# Fitting a minibinder to a Treponema parvum RWD domain-containing protein

The binder covers two loops and their neighbouring strands on an RWD domain-containing protein from Treponema parvum. One loop presents glutamate, leucine and tyrosines, the other proline and leucine, and charged side chains line the strands.

Target: MEILELRQIKRTQEELYYRRKFSAEAAVSVPNSTLELPILFTIETGPLGNKEVEITFLKAPDYPLIPIKNALSQMILTMDSEGKLP

Starting binder: GDEEARKEQQRLVKKLKAAGQNQVAGWLAIVTGDLLWMKREGLFDKEEKRETLSFLRRHKKELVAWGKEQNLPEEVIELFRQAFAVQISIVENA

Structure prediction before any mutation:
Amino acid sequence: MEILELRQIKRTQEELYYRRKFSAEAAVSVPNSTLELPILFTIETGPLGNKEVEITFLKAPDYPLIPIKNALSQMILTMDSEGKLP
Amino acid sequence: GDEEARKEQQRLVKKLKAAGQNQVAGWLAIVTGDLLWMKREGLFDKEEKRETLSFLRRHKKELVAWGKEQNLPEEVIELFRQAFAVQISIVENA
């Protein structure tokens, strides 16, 4: 299982510094298939710059959720640190 | 009221900056502004208040624990507590 990319990333509400909300579509490679997963994700920022990600799948993926959530969270945090989120 | 909360937080942020806690002070200043904006716009329904209070209380606990681990003066740790108390009061009174 591999996260290929996040597409169509958009802010879904006005700017709150401590909690940023987004919509996106995740392309996920699984055995014999590519999943197209519409998601909502939230990045919370704590007082030491610590960030936490929460992910909601708008459609249930045909694959175990925990591995996908962990891989997406890592990609989201990396993209945020590189300034690639809107 | 909200103006009193804003002024008290500005006072606490100044003290935290003077104590070398610029990152925490910056976060407190920005987030207090966000909370006052949400309160003014009427965006704190019952669920949003519950979630925001949970967020603030968790980070208060974590920051105090971090401050103790870093051997920060108790005076600084108390400034952390007071700054979160201002934020929590804004949400509780929303």

The 94-residue binder lays helices 2 and 3 across target loops E15–Y18 and P47–L48. Residues belong to the binder unless marked as the target's. Every structure and outcome here is computed, and none has been measured.

## F55→A + E62→D + L63→S

Does this mutant improve binding?

Prediction: No, it is a regression. F55 rests against target Y18 and E44, and L63 against target P47 and L48. Their small replacements give up most of that packing, the likely cost. Position 62 only grazes the target either way.

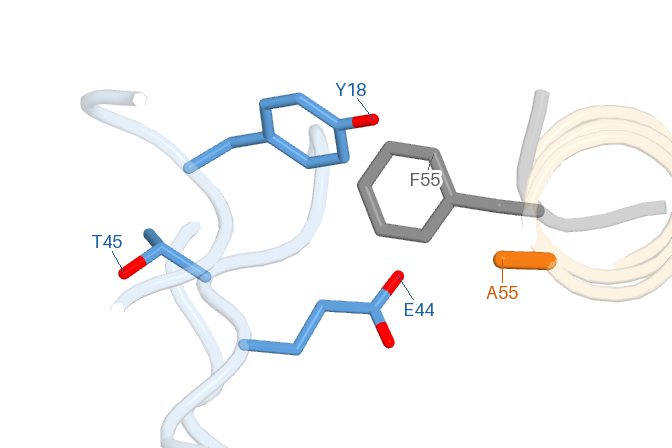
F55→A with target Y18, E44 and T45, showing the old side chain in gray, the new in orange and target residues in blue. In every panel, a dashed line is a polar contact in that particular model; the discussion ignores those that don't recur across predictions.

## H59→Q + K68→R

Is binding preserved here?

Prediction: Preserved and improved, making this the baseline. Q59 stays against target P47 and adds a hydrogen bond to target N50, while V24 also reaches that proline. Position 68 has no lasting contact, so the glutamine is the likelier contributor, though it is not isolated.

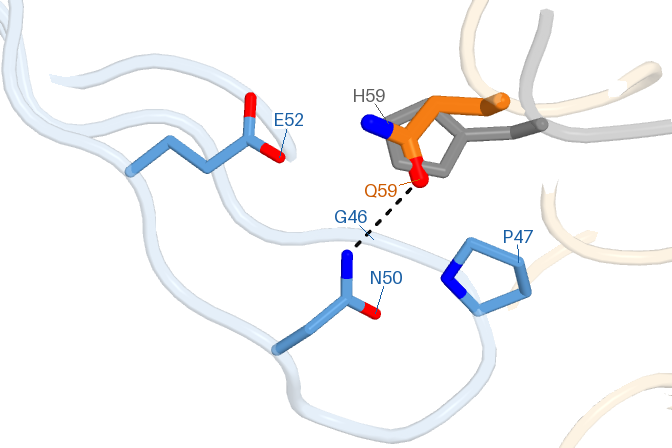
H59→Q with target P47 and N50.

## D34→G + L63→K

Does this pair retain, exceed or fall short of baseline binding?

Prediction: It falls far short, and no reliable complex emerges. In the baseline, D34 hydrogen-bonds to the backbone of target Y17, and L63 covers target P47 and L48. Glycine may loosen helix 2, while lysine brings charge to a nonpolar patch.

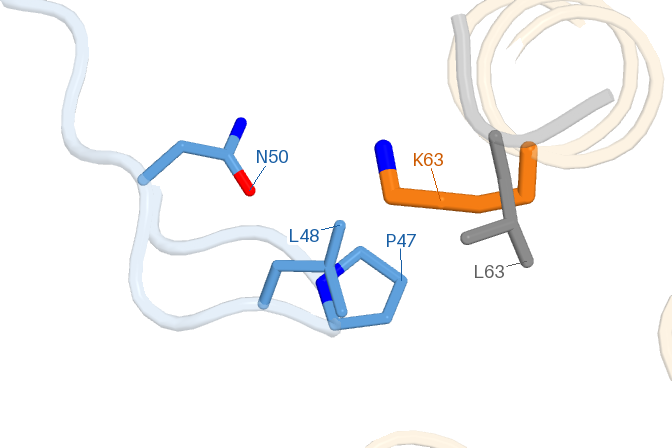
L63→K with target P47 and L48.

## W27→E + E51→I + F55→K

How does this mutant rank against the baseline?

Prediction: Far below, with the binder's placement uncertain. W27 lies against target Y17, G46 and P47 and hydrogen-bonds to the target backbone, F55 meets target Y18 and E44, and E51 pairs with target K21. Trading both aromatics for charges and removing that salt bridge plausibly dismantles the interface.

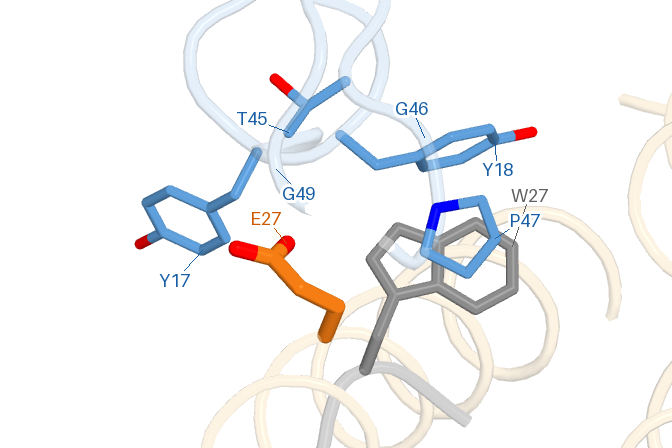
W27→E with target Y17, T45, G46 and P47.

## E48→Q + Q59→F

Stronger binder, weaker binder or no change?

Prediction: Much weaker. Q48 exchanges salt bridges to target R19 and K21 for a hydrogen bond to that arginine. F59 spreads over target T45–P47 but loses the bond to target N50, and V24 leaves target P47. The ring may crowd this loop.

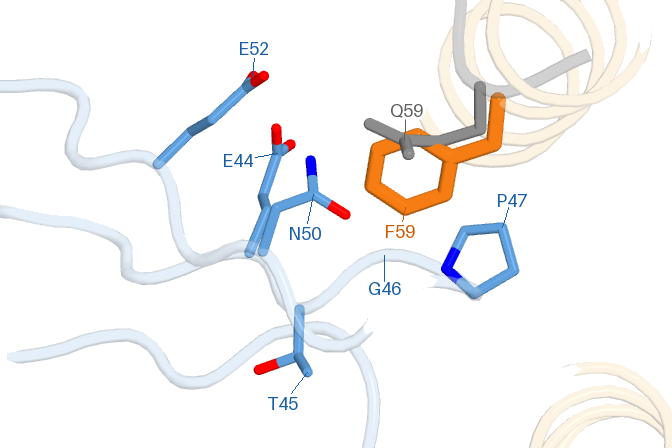
Q59→F with target T45, G46, P47 and N50.

## L36→Q + T52→L + G67→A

Is this mutant worth synthesizing for tighter binding?

Prediction: Yes, likely worth it, and it becomes the baseline. Position 52 trades a hydrogen bond to target R19 for nonpolar contact with target L16. Positions 36 and 67 do not engage the target, though alanine may steady helix 3. Any of these mutations could contribute.

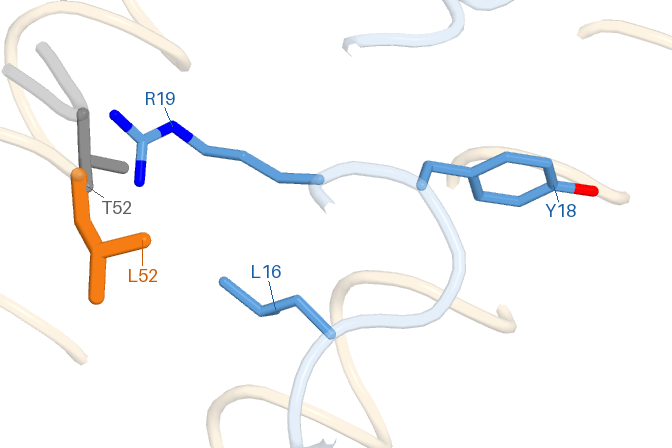
T52→L with target L16 and R19.

## M38→L + E62→R

Is this pair an improvement?

Prediction: No, binding worsens. L38 keeps methionine's contact with target L16 but misses target E15. R62 turns a like-charge encounter with target E52 into a salt bridge. However, W27, I30 and V31 all leave target Y18, which may outweigh that gain.

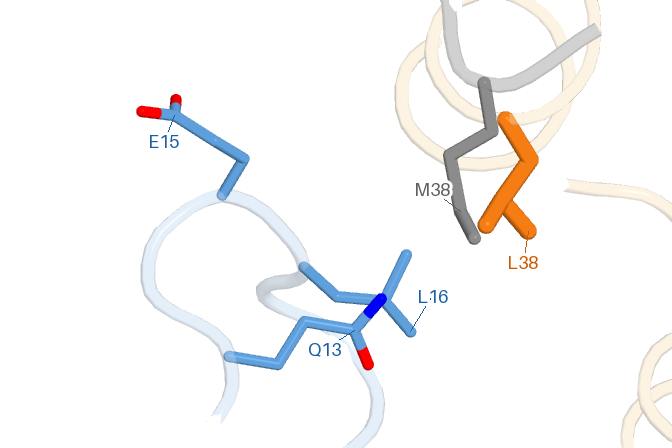
M38→L with target E15 and L16.

## L43→K + L63→A

Does binding hold up in this mutant?

Prediction: No, it is greatly reduced. K43 only brushes target E15, where leucine sat closely. A63 loses target L48 and scarcely reaches target P47, again suggesting that this loop needs a sizeable nonpolar partner.

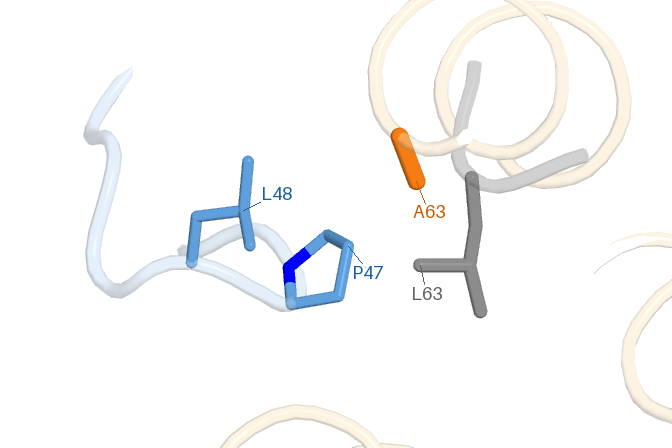
L63→A with target P47 and L48.

## I30→K + Q59→K + I88→E

Does this mutant match, beat or trail the baseline?

Prediction: It trails badly. K59 gains a salt bridge to target E52, but K30 keeps only target Y17, losing target Y18. Position 88 is outside the interface. Charge beside the tyrosines may be costly, or E88 may disturb helix 4.

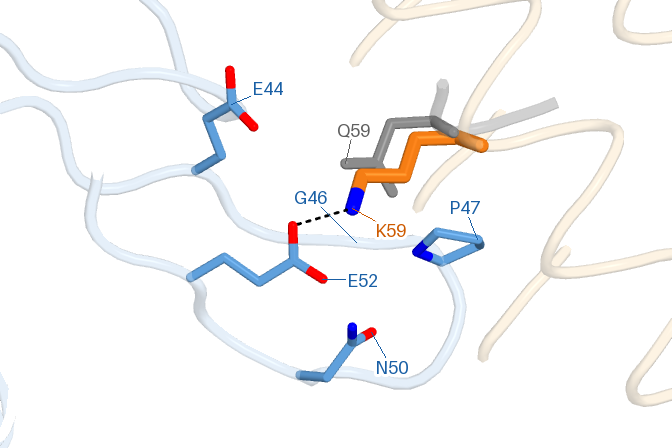
Q59→K with target P47 and E52.

## R58→Y + W66→Y

Where does this pair stand relative to the baseline?

Prediction: Far below it. Y58 touches and hydrogen-bonds to target E52 but forfeits arginine's salt bridges to target E44 and E54. Y66 still meets target L48, so suspicion falls on removing a positive charge from beside an acidic patch.

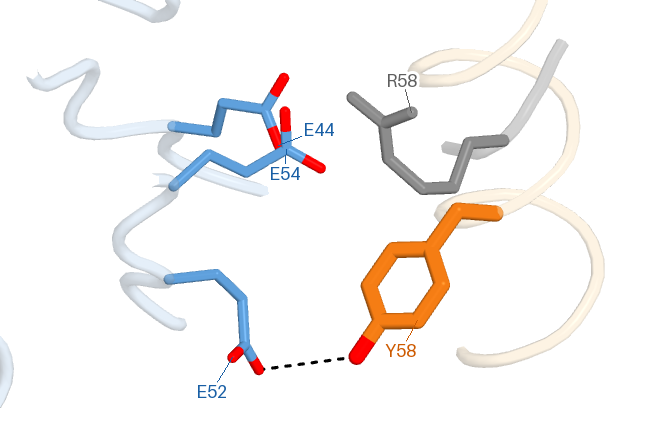
R58→Y with target E44, E52 and E54.

## D34→E + W66→H + E92→K

Which bin fits: stronger, weaker or unchanged?

Prediction: Essentially unchanged, so the baseline stays. E34 preserves the hydrogen bond to the backbone of target Y17, H66 still leans on target L48, and position 92 remains uninvolved. The replacements apparently do much the same work.

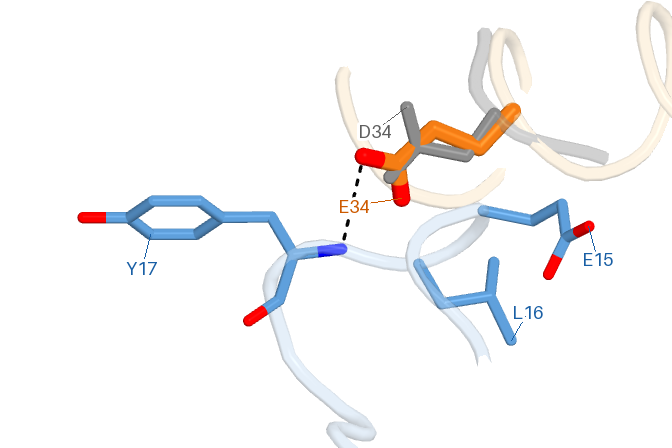
D34→E with target L16 and Y17.

## W37→Y + F44→M

If tighter binding is the goal, is this pair worth making?

Prediction: Yes, probably, and it is carried forward as the baseline. Y37 settles against target E15, whereas W37 had no persistent contact. That may explain the gain, although M44, off the interface like F44, could act through the binder's own loop.

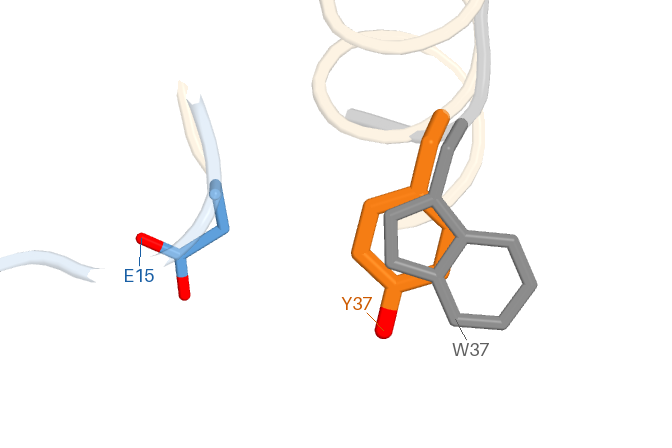
W37→Y with target E15.

## I30→F + E48→D

Do these mutations improve binding?

Prediction: No, they bring a large regression. F30 keeps target Y17 but loses target Y18, as do W27 and V31, suggesting that the ring fits poorly. The shorter D48 lacks glutamate's links to target Q13 and K21.

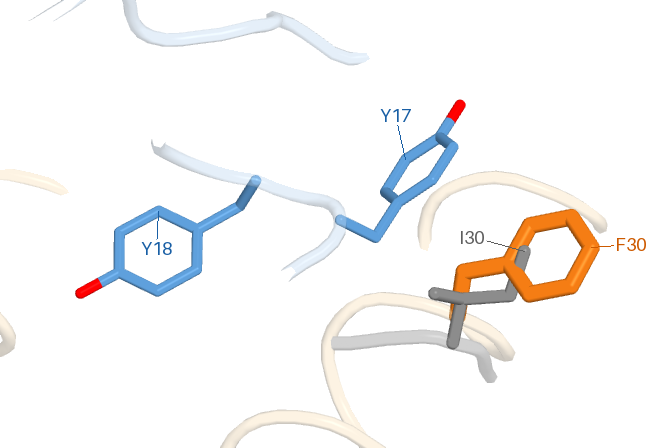
I30→F with target Y17 and Y18.

## L52→F + L63→T

Is binding maintained with this pair?

Prediction: No, it drops sharply. L52 now only skims target L16, whereas F52 presses on target Y18 and R19. But T63 surrenders most contact with target P47 and L48, and D34 loses its backbone bond to target Y17. Those losses probably dominate.

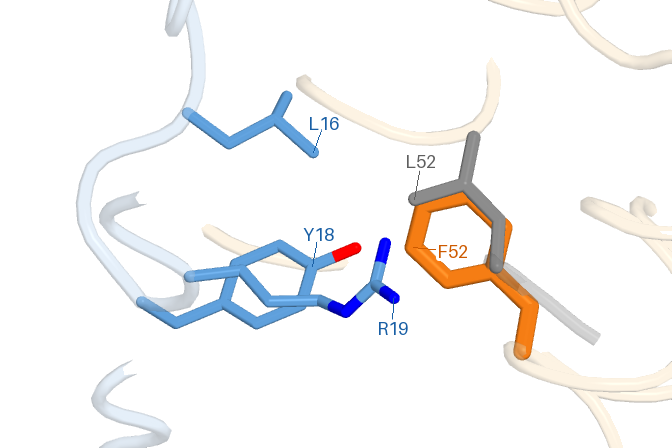
L52→F with target L16, Y18 and R19.

## Q23→S + Y37→H

Is baseline binding retained, exceeded or diminished?

Prediction: Roughly retained, and the baseline stands. S23 loses glutamine's packing and backbone hydrogen bond with target L48, and H37 hardly reaches target E15. The contacts do not explain this tolerance, which cautions against crediting Y37 alone for the earlier gain.

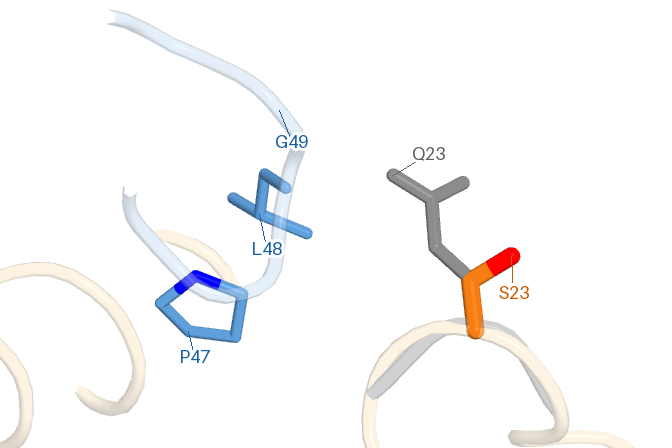
Q23→S with target P47 and L48.

## E48→V + E62→A

How should this mutant be ranked?

Prediction: About level with the baseline, which is kept. V48 loses the hydrogen bond to target Q13 and the salt bridge to target K21, while A62 removes a negative charge near target E52. The effects may cancel, or both may be small.

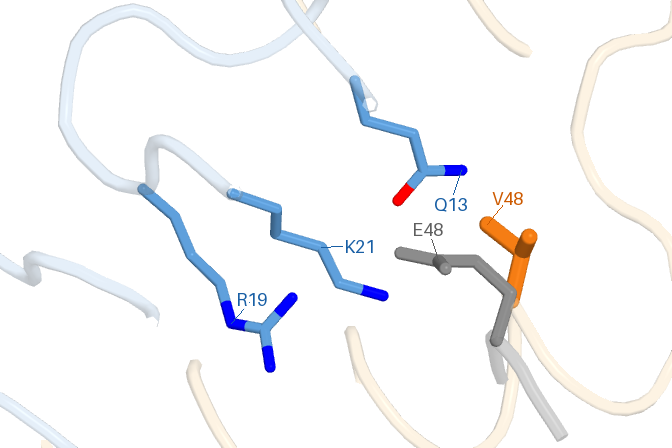
E48→V with target Q13 and K21.

## D34→L + E62→M

Does this pair sort as stronger, weaker or the same?

Prediction: Much weaker. M62 replaces an acid near target E52 and reaches target P47 and L48. L34 contacts target L16 and Y18, but its side chain cannot hydrogen-bond to the backbone of target Y17, a loss that extra nonpolar contact seemingly fails to repay.

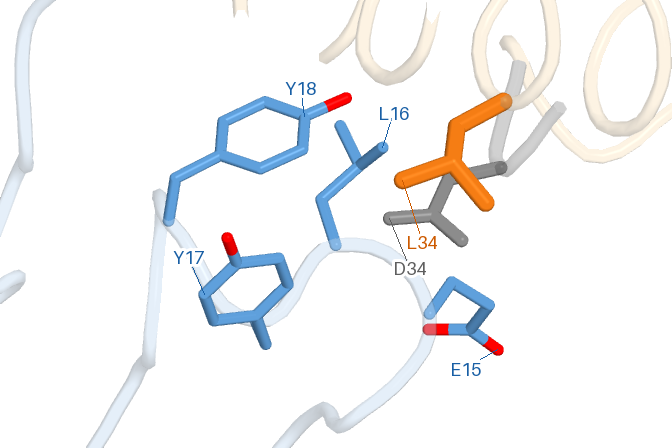
D34→L with target L16, Y17 and Y18.

## What this target wants from a binder

The best design carries L36→Q + W37→Y + F44→M + T52→L + H59→Q + G67→A + K68→R and is predicted to bind far better than the start.

Final binder: GDEEARKEQQRLVKKLKAAGQNQVAGWLAIVTGDLQYMKREGLMDKEEKRELLSFLRRQKKELVAWAREQNLPEEVIELFRQAFAVQISIVENA

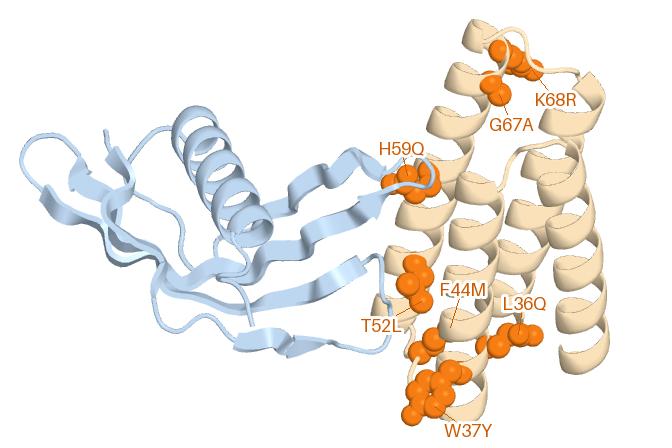
The final complex, with the target pale blue, the binder pale orange and side chains that differ from the start as orange spheres.

Because every mutant combines mutations, preferences at single positions are inferences. Along target E15–Y18, the predictions favor nonpolar I30 and M38, plus aspartate or glutamate at 34 to bond to the backbone. W27 spans both target loops. Around target P47 and L48, they favor leucine at 63 and glutamine at 59, with tryptophan or histidine at 66. Over the strands, they favor aromatic F55 and positive R58 beside target E44.

Positions 23, 37, 48 and 62 accept some substitutions. The predictions argue against small or charged side chains at 63, glycine or leucine at 34, lysine or phenylalanine at 30 or 59, and charges in place of W27 and F55. They also disfavor gaining a salt bridge at the expense of packing on the target's loops.